Designing a minibinder against a PD(D/E)XK endonuclease domain

A phenylalanine on a loop marks this site on the PD(D/E)XK endonuclease domain-containing protein of Methylobacterium nodulans. A 63-residue minibinder meets the site mainly with its second helix and third strand. All structures and binding effects here, however plausible, are computed rather than measured.

Target sequence: MRVNAARDCQRGDSAEAYVTHFFLREGFDAHGTRRAAPFDHILTFEDGSMHPVLVQTKHQLHPNRGRWRFNFRCGNPRTGSGSRPYPPNAYHISACVALSIGKVLFCAGVKPYLTFTTAQFMREKAELESLHSALETIRLRSCN

Starting binder: EDEDEKRLAAILETLSPSNRKQLESIIAIVKERFPGKPVAVEREDNSVYVRIGDIEFEFRLRR

Computed backbone of the complex, before any changes:
């Protein structure tokens, strides 16, 4: 086992913990998953305003040339099966954690690749506004 | 199967209406993504532990 792989797992756990902290801090009911789920959190809404929402978290430690790239892919690129995207309905929200600056952005949908700038993460209230925008997108899709 | 369904029903009957509705909705949304997977539940203190196929989560009961 490579030391870099172990450090990446620890960083992933940290990113998931930050997202848990964020949900609780902002007053959401969040439930963590265990084992090999294609999502790390389940959000519930006591008032029944929405069905439960599934959240998958990925992270990047540092930006590369001012950009934060998040790969929402499963599998291992070194194996014969390779790295592959999640199925289109595996989860509802992508959570992208910029670890070195302690920020998260949320995006509705299963997308294999998301990119943000540092300025997007650092905008005032960007974290909560991105979550509200993602939730509204999901709410509108449920009505159709 | 039938035993899992009976145990789930029995545990749901021990919950407040609010907790029951929330847990049922979580199970429904997860089952939609993993159809045909068995649902196993166990209540311990203020928590219900749920396994749906390979997925496991802890539902903490609310007052």
């Amino acid at each position: 086992m490579r030391v870099n792989a172990a450090r990446d797992c620890q960083r992933g756990d940290s990113a998931e913990a930050y997202v848990t902290h964020f949900f609780l801090r902002e007053g959401f009911d969040a439930h963590g998953t265990r084992r090999a789920a294609p999502f790390d959190h389940i959000l519930t809404f006591e008032d029944g305003s929405m069905h439960p929402v599934l959240v998958q978290t990925k992270h990047q430690l540092h930006p590369n040339r001012g950009r934060w790239r998040f790969n929402f892919r499963c599998g291992n690129p070194r194996t014969g099966s390779g790295s592959r995207p999640y199925p289109p309905n595996a989860y509802h929200i992508s959570a992208c954690v910029a670890l070195s600056i302690g920020k998260v952005l949320f995006c509705a949908g299963v997308k294999p690749y998301l990119t943000f700038t540092t300025a997007q993460f650092m905008r005032e209230k960007a974290e909560l506004e991105s979550l509200h925008s993602a939730l509204e997108t999901i709410r509108l899709r449920s009505c159709n | 199967e039938d035993e899992d369904e009976k145990r789930l029903a029995a545990i749901l009957e021990t919950l407040s209406p609010s907790n029951r509705k929330q847990l049922e909705s979580i199970i429904a949304i997860v089952k939609e993504r993993f159809p045909g997977k068995p649902v196993a539940v166990e209540r311990e203190d203020n928590s219900v532990y749920v396994r749906i196929g390979d997925i496991e989560f802890e539902f903490r009961l609310r007052r």

Each step edits the baseline, the best design so far. Target residues are labelled as such, and all others belong to the binder.

1. Do Arg33 to Glu, Phe34 to Pro and Phe57 to Trp qualify as an improvement? Result: They don't; predicted binding goes down. In the baseline, Arg33 touches target Leu54 and hydrogen-bonds to target Asn89 and His92, Phe34 lies against target Pro38 and Phe39, and Phe57 meets target Ile42. The variant cannot be placed reliably, and no single edit can be blamed.

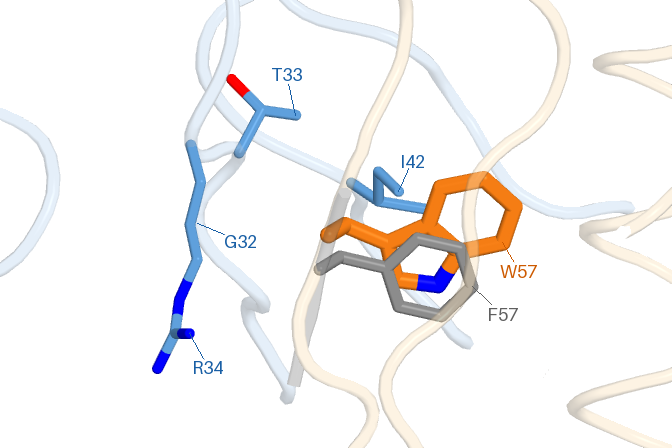
Phe57 to Trp near target Thr33 and Ile42, with the old side chain gray, the new one orange and target residues blue. Dashes in these pictures mark polar contacts in a single prediction; the text follows the consensus of the predictions, so the two can differ.

2. Is a variant with Arg33 to Tyr and Phe34 to Ile better, worse or the same? Result: Worse, by prediction. Its position on the target is uncertain. Disturbing the hydrogen bonds and aromatic packing at the end of helix 2 may be the cost.

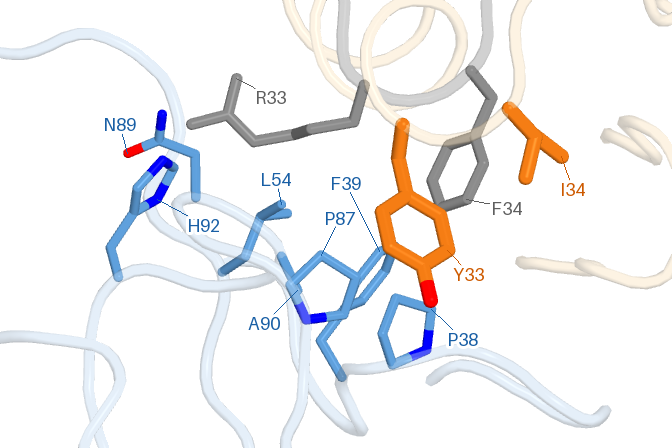
Arg33 to Tyr and Phe34 to Ile near target Pro38, Phe39, Asn89 and His92.

3. Are Ser25 to Lys and Phe59 to Ile favourable or unfavourable? Result: Neither; predicted binding looks unchanged, so the baseline stays. Position 25 on helix 2 still touches target Pro52, and position 59 on strand 3 still touches target His31, suggesting some tolerance at both.

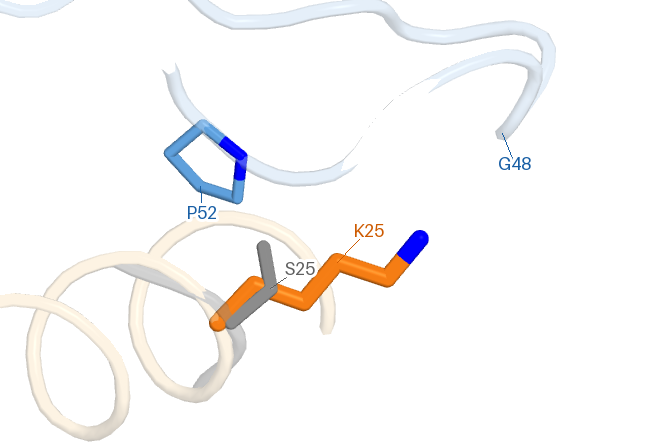
Ser25 to Lys near target Gly48 and Pro52.

4. Would Gln22 to Met, Ile29 to Phe and Arg33 to Tyr give a stronger or weaker candidate? Result: Weaker, the prediction suggests. Along the baseline's helix 2, Gln22 only grazes the target, while Ile29 rests on target Pro52 and His92. Two new rings a turn apart might crowd this face, but there is no dependable complex to confirm it.

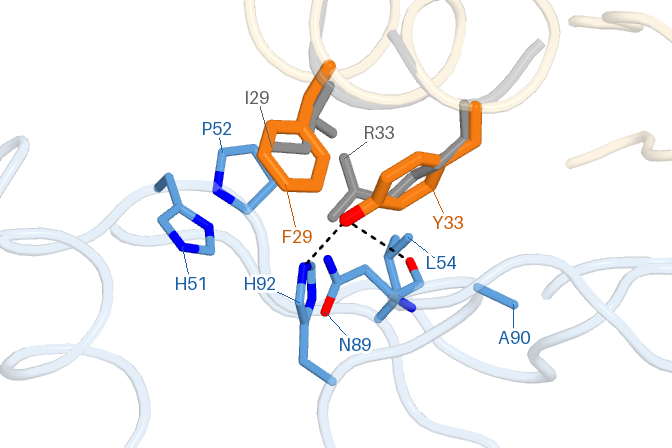
Arg33 to Tyr and Ile29 to Phe near target Pro52, Leu54 and His92.

5. What happens to affinity with Ser25 to Ala and Arg62 to Lys? Result: Predicted affinity rises, and both edits are kept. Ala25 retains the contact with target Pro52, and alanine suits both a helix and a nonpolar neighbour. In the tail, Lys62 preserves the salt bridge to target Asp29 and now packs against it too. Either edit could be responsible.

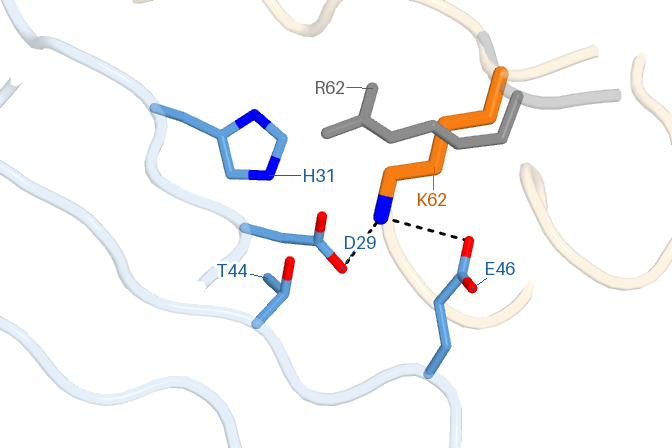
Arg62 to Lys near target Asp29 and Glu46.

6. Do Gln22 to Arg and Arg33 to Met make this a weaker binder? Result: Yes, it is predicted to be weaker. Gln22 lies against target Glu46 in the baseline, and methionine cannot reproduce the side-chain hydrogen bonds of Arg33. With no reliable placement, the cause stays open.

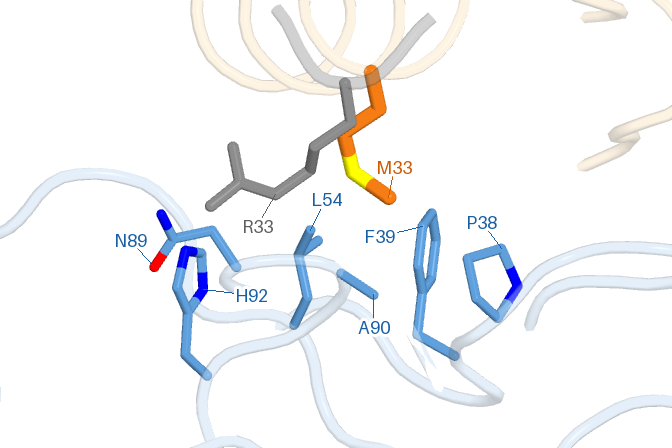
Arg33 to Met near target Leu54, Asn89 and His92.

7. If only gains count, do Ile26 to Val, Val30 to Leu and Lys37 to Ala qualify? Result: They do; predicted binding goes up, and all three join the baseline. Val26 holds target Ile42 and Pro52 but gives up target Thr44. The longer Leu30 keeps target Phe39 and reaches target Leu54, so redistributing bulk along the helix may improve the fit. Loop position 37 makes no lasting contact either way.

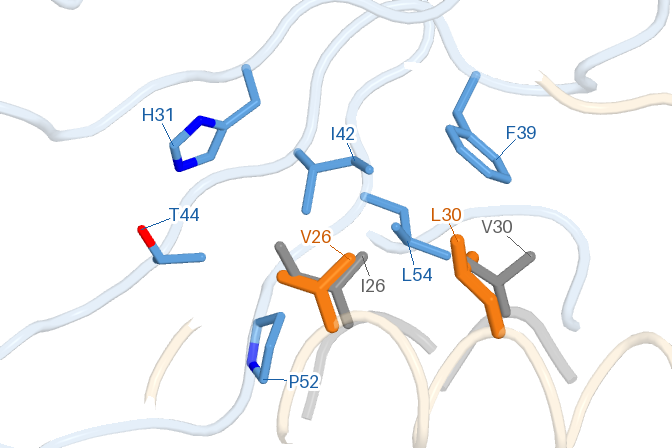
Ile26 to Val and Val30 to Leu near target Phe39, Ile42, Pro52 and Leu54.

8. How do Ala25 to Gly and Glu58 to Val compare with the baseline? Result: Modelled binding is worse. Without its methyl group, position 25 hardly reaches target Pro52, and glycine may also loosen the helix. Position 58 on strand 3 only brushes the target before and after.

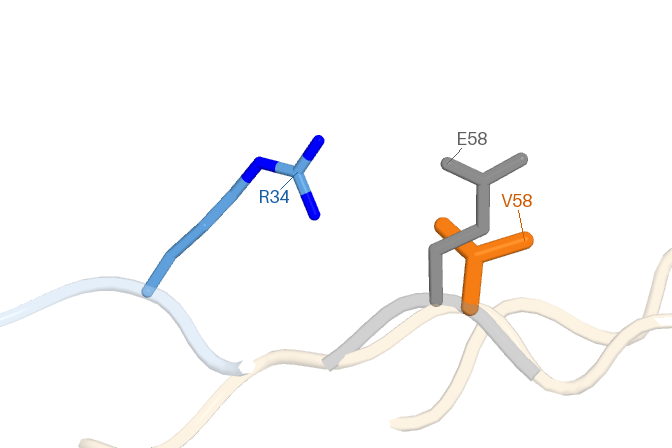
Glu58 to Val near target Arg34.

9. Are Ser18 to Gln and Lys62 to Glu favourable or unfavourable? Result: Strongly unfavourable for predicted binding. In the baseline, Ser18 hydrogen-bonds to target Glu46, and Lys62 forms salt bridges with target Asp29 and Glu46. No trustworthy complex emerges, but a glutamate would plausibly be repelled by those two acids.

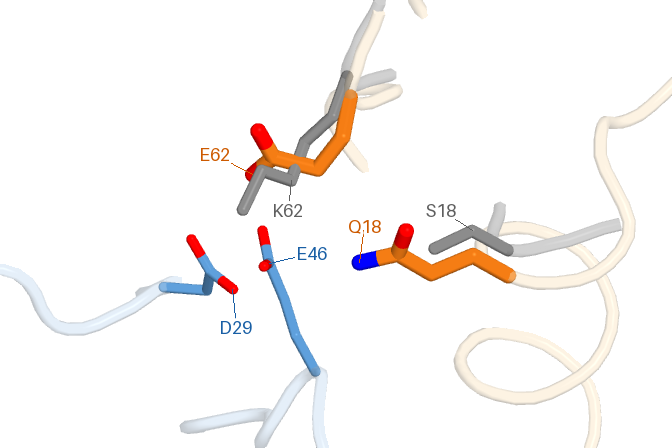
Lys62 to Glu and Ser18 to Gln near target Asp29 and Glu46.

10. What does Ile29 to Leu do to affinity? Result: Computed affinity rises, and the edit is kept. Leu29 still touches target Pro52 and adds target Leu54. As the only edit, it earns the credit: moving the side chain's branch outward seems to suit this hydrophobic patch.

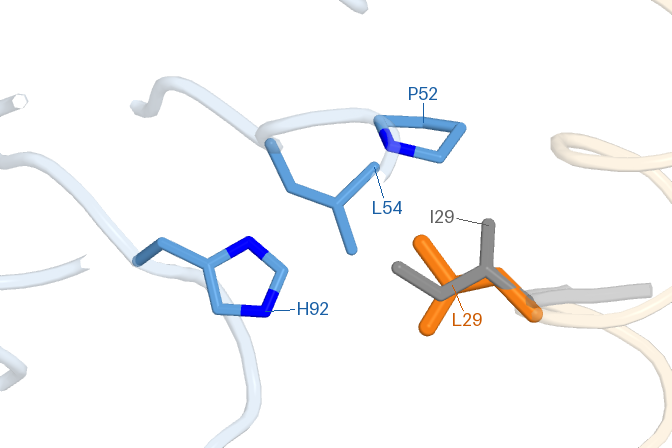
Ile29 to Leu near target Pro52, Leu54 and His92.

11. Do Glu32 to Lys and Arg33 to Met weaken the binder? Result: No, it is predicted to be stronger, and both carry forward. Met33 stays on target Leu54 but loses arginine's hydrogen bonds to the backbone of target Asn89 and Ala90. Position 32 has no stable contact, while Glu56 gains a salt bridge with target Arg35. In hindsight, Arg22 may explain step 6, although the baseline has since changed.

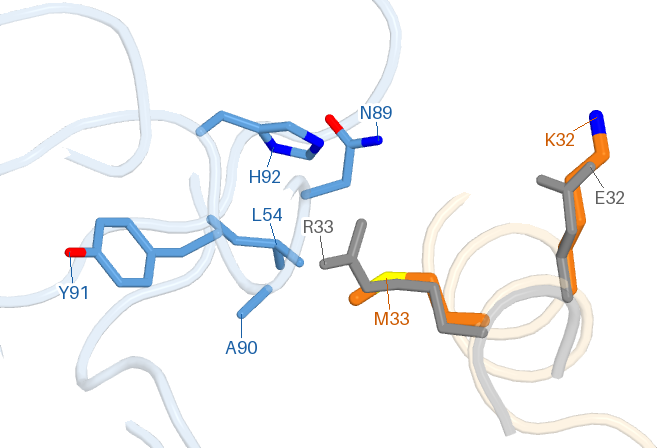
Arg33 to Met and Glu32 to Lys near target Leu54, Asn89 and Ala90.

12. Would Gln22 to Met and Asp54 to Thr make a stronger or weaker candidate? Result: Stronger, by prediction, and both are kept. Met22 gives up a hydrogen bond to target Thr44 but lies across target Thr44, Phe45 and Glu46, and this broader packing may outweigh the loss. Loop position 54 skims the target in both forms.

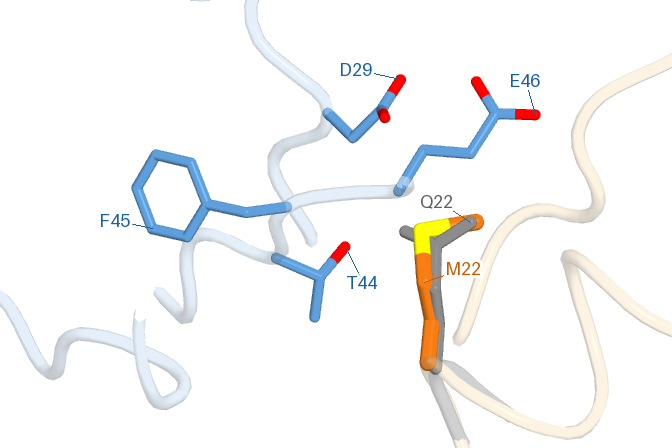
Gln22 to Met near target Thr44, Phe45 and Glu46.

13. Do Val26 to Ile and Glu56 to Asp qualify as a gain? Result: They don't; predicted binding is flat, and the baseline stands. Ile26 regains target Thr44 as Leu30 loses target Leu54. Asp56 keeps the backbone hydrogen bond with target Arg34 but lacks the salt bridge to target Arg35. These shifts may cancel.

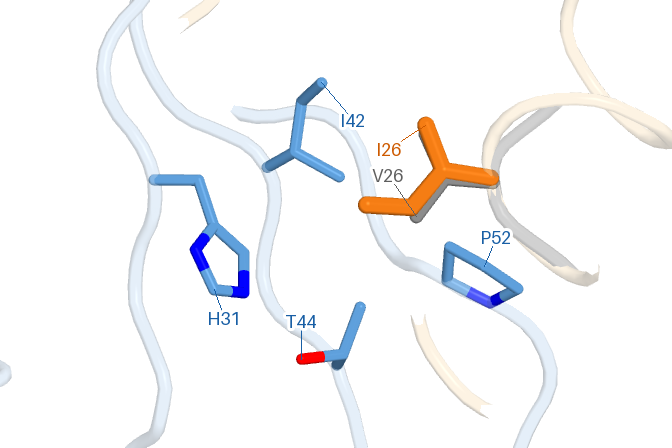
Val26 to Ile near target Ile42, Thr44 and Pro52.

14. Is Glu58 to Arg better, worse or the same? Result: Worse for predicted binding. Glu58 pairs backbone to backbone with target Gly32, whereas Arg58 scarcely touches it. The edit seems to disturb strand pairing, and a new hydrogen bond from Arg60 to target Ala30 apparently fails to compensate.

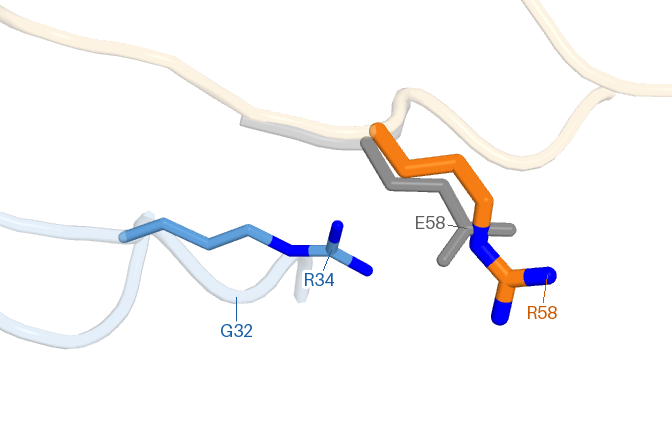
Glu58 to Arg near target Gly32 and Arg34.

15. Is Asn19 to Asp favourable or unfavourable? Result: Neither; it is predicted to be neutral and is not kept. This helix position makes no persistent contact in either form. Arg63 gains a salt bridge with target Glu46, without evident benefit.

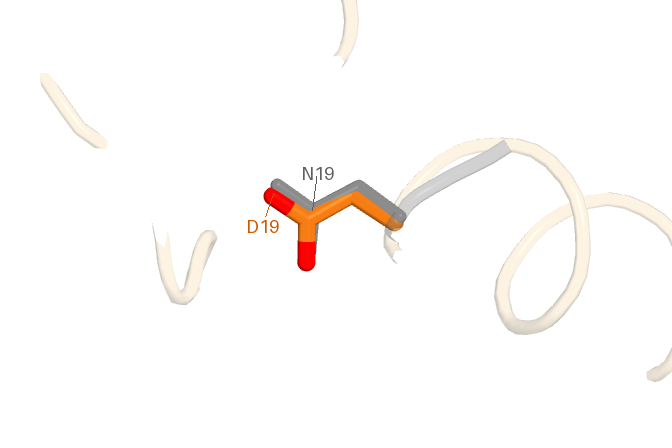
Asn19 to Asp, with no target residue close enough to draw.

16. Would Glu1 to Ser and Val50 to Thr give a stronger or weaker candidate? Result: Stronger, as modelled, and both enter the baseline. Neither the N-terminus nor position 50 on strand 2 steadily touches the target, so the contacts do not explain the gain.

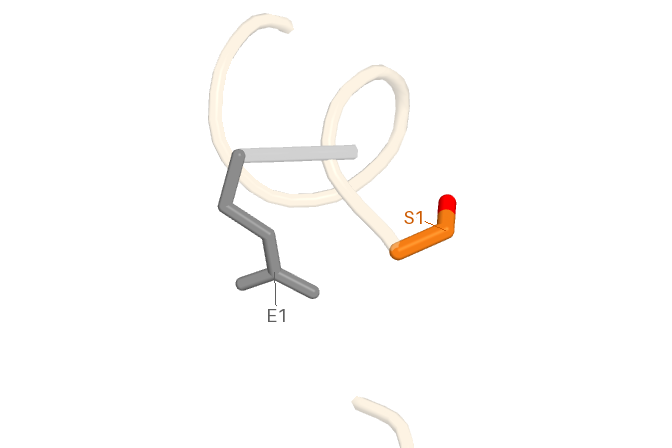
Glu1 to Ser, with the old binder laid onto the new pose and no target residue close enough to draw.

17. What happens to affinity with Glu56 to Gln and Arg60 to Asn? Result: Expected affinity holds steady, as does the baseline. Both strand positions keep their backbone hydrogen bonds, to target Arg34 and His31 respectively, which may be why these side chains can change at little cost.

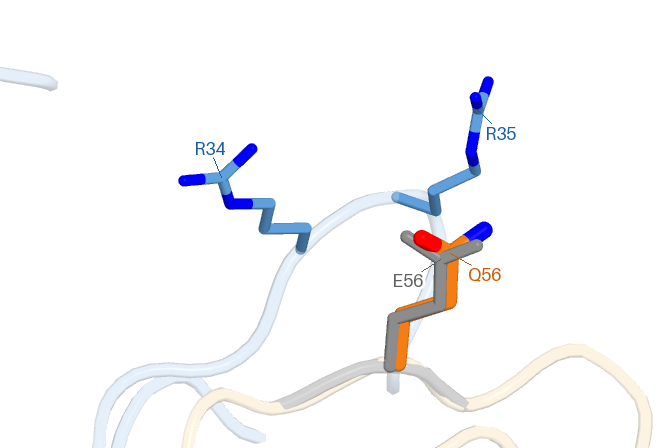
Glu56 to Gln near target Arg34 and Arg35.

18. Do Arg7 to Gln, Ser16 to Thr and Met22 to Asn weaken the binder? Result: Yes, predicted binding is far weaker. The short, polar Asn22 keeps target Thr44 but loses target Phe45 and Glu46, and Ser18 stops packing against that glutamate too. Positions 7 and 16 make no regular contact, so position 22 is the likeliest cause, though it is not tested alone.

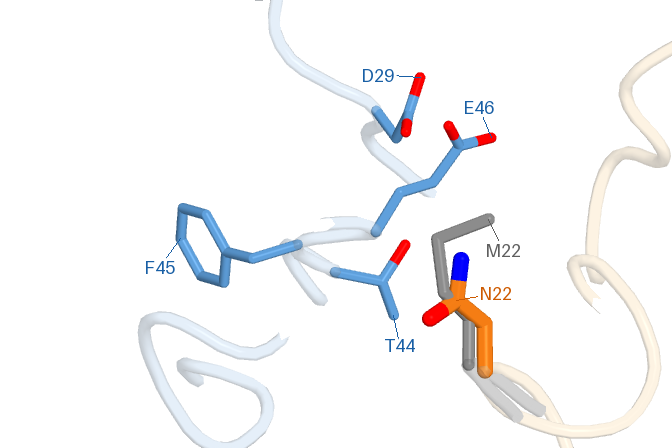
Met22 to Asn near target Thr44, Phe45 and Glu46.

19. Do Met33 to Lys and Tyr49 to Glu qualify as an improvement? Result: They don't; predicted binding is flat, and neither is kept. Lys33 retains target Leu54 and hydrogen-bonds to the backbone of target Asn89. Glu49 on strand 2 turns a glancing contact with target Arg34 into a salt bridge. These polar bonds may merely repay the cost of shedding water.

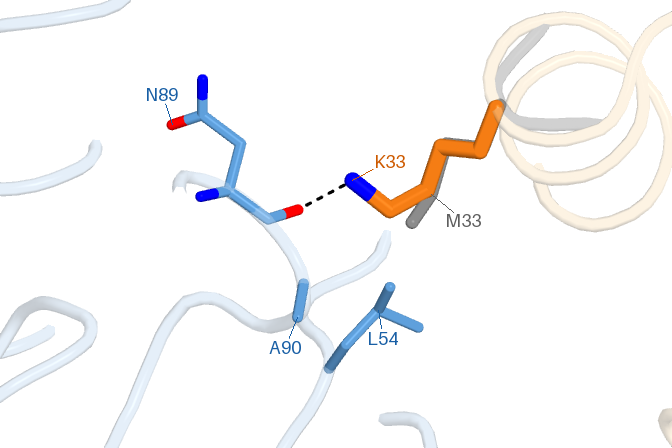
Met33 to Lys near target Leu54, Asn89 and Ala90.

The best design comes from step 16 and is predicted to bind far better than the start, in a confidently modelled complex. It carries the edits of steps 5, 7, 10, 11, 12 and 16.

Final binder: SDEDEKRLAAILETLSPSNRKMLEAVIALLKKMFPGAPVAVEREDNSVYTRIGTIEFEFRLKR

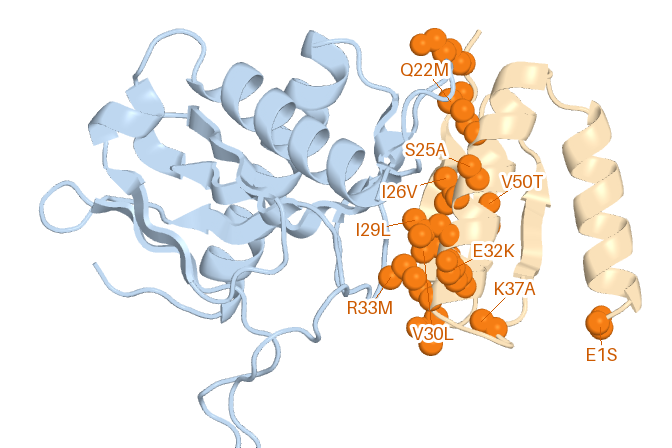
The final complex, with the target pale blue, the binder pale orange and side chains that differ from the start as orange spheres.

For this target, the predictions favour a nonpolar, non-aromatic face on helix 2. That means a long Met22 across target Thr44, Phe45 and Glu46, with Ala25 on target Pro52 and valine or isoleucine at 26 on target Ile42. Leu29 and Met33 cover target Leu54, and Leu30 meets target Phe39.

They also favour keeping strand 3 paired through the backbone at 56, 58 and 60, with hydrophobic side chains at 55, 57 and 59. The target's acidic Asp29 and Glu46 are matched by a positive Lys62, with Ser18 hydrogen-bonding to the latter.

The predictions argue against Arg58 and, less certainly because the edits come in groups, against Glu62, Asn or Arg at 22, Gly25, rings at 29 or 33, and replacing Phe34. Extra salt bridges do not reliably help, so nonpolar fit and strand pairing look like the first things to secure.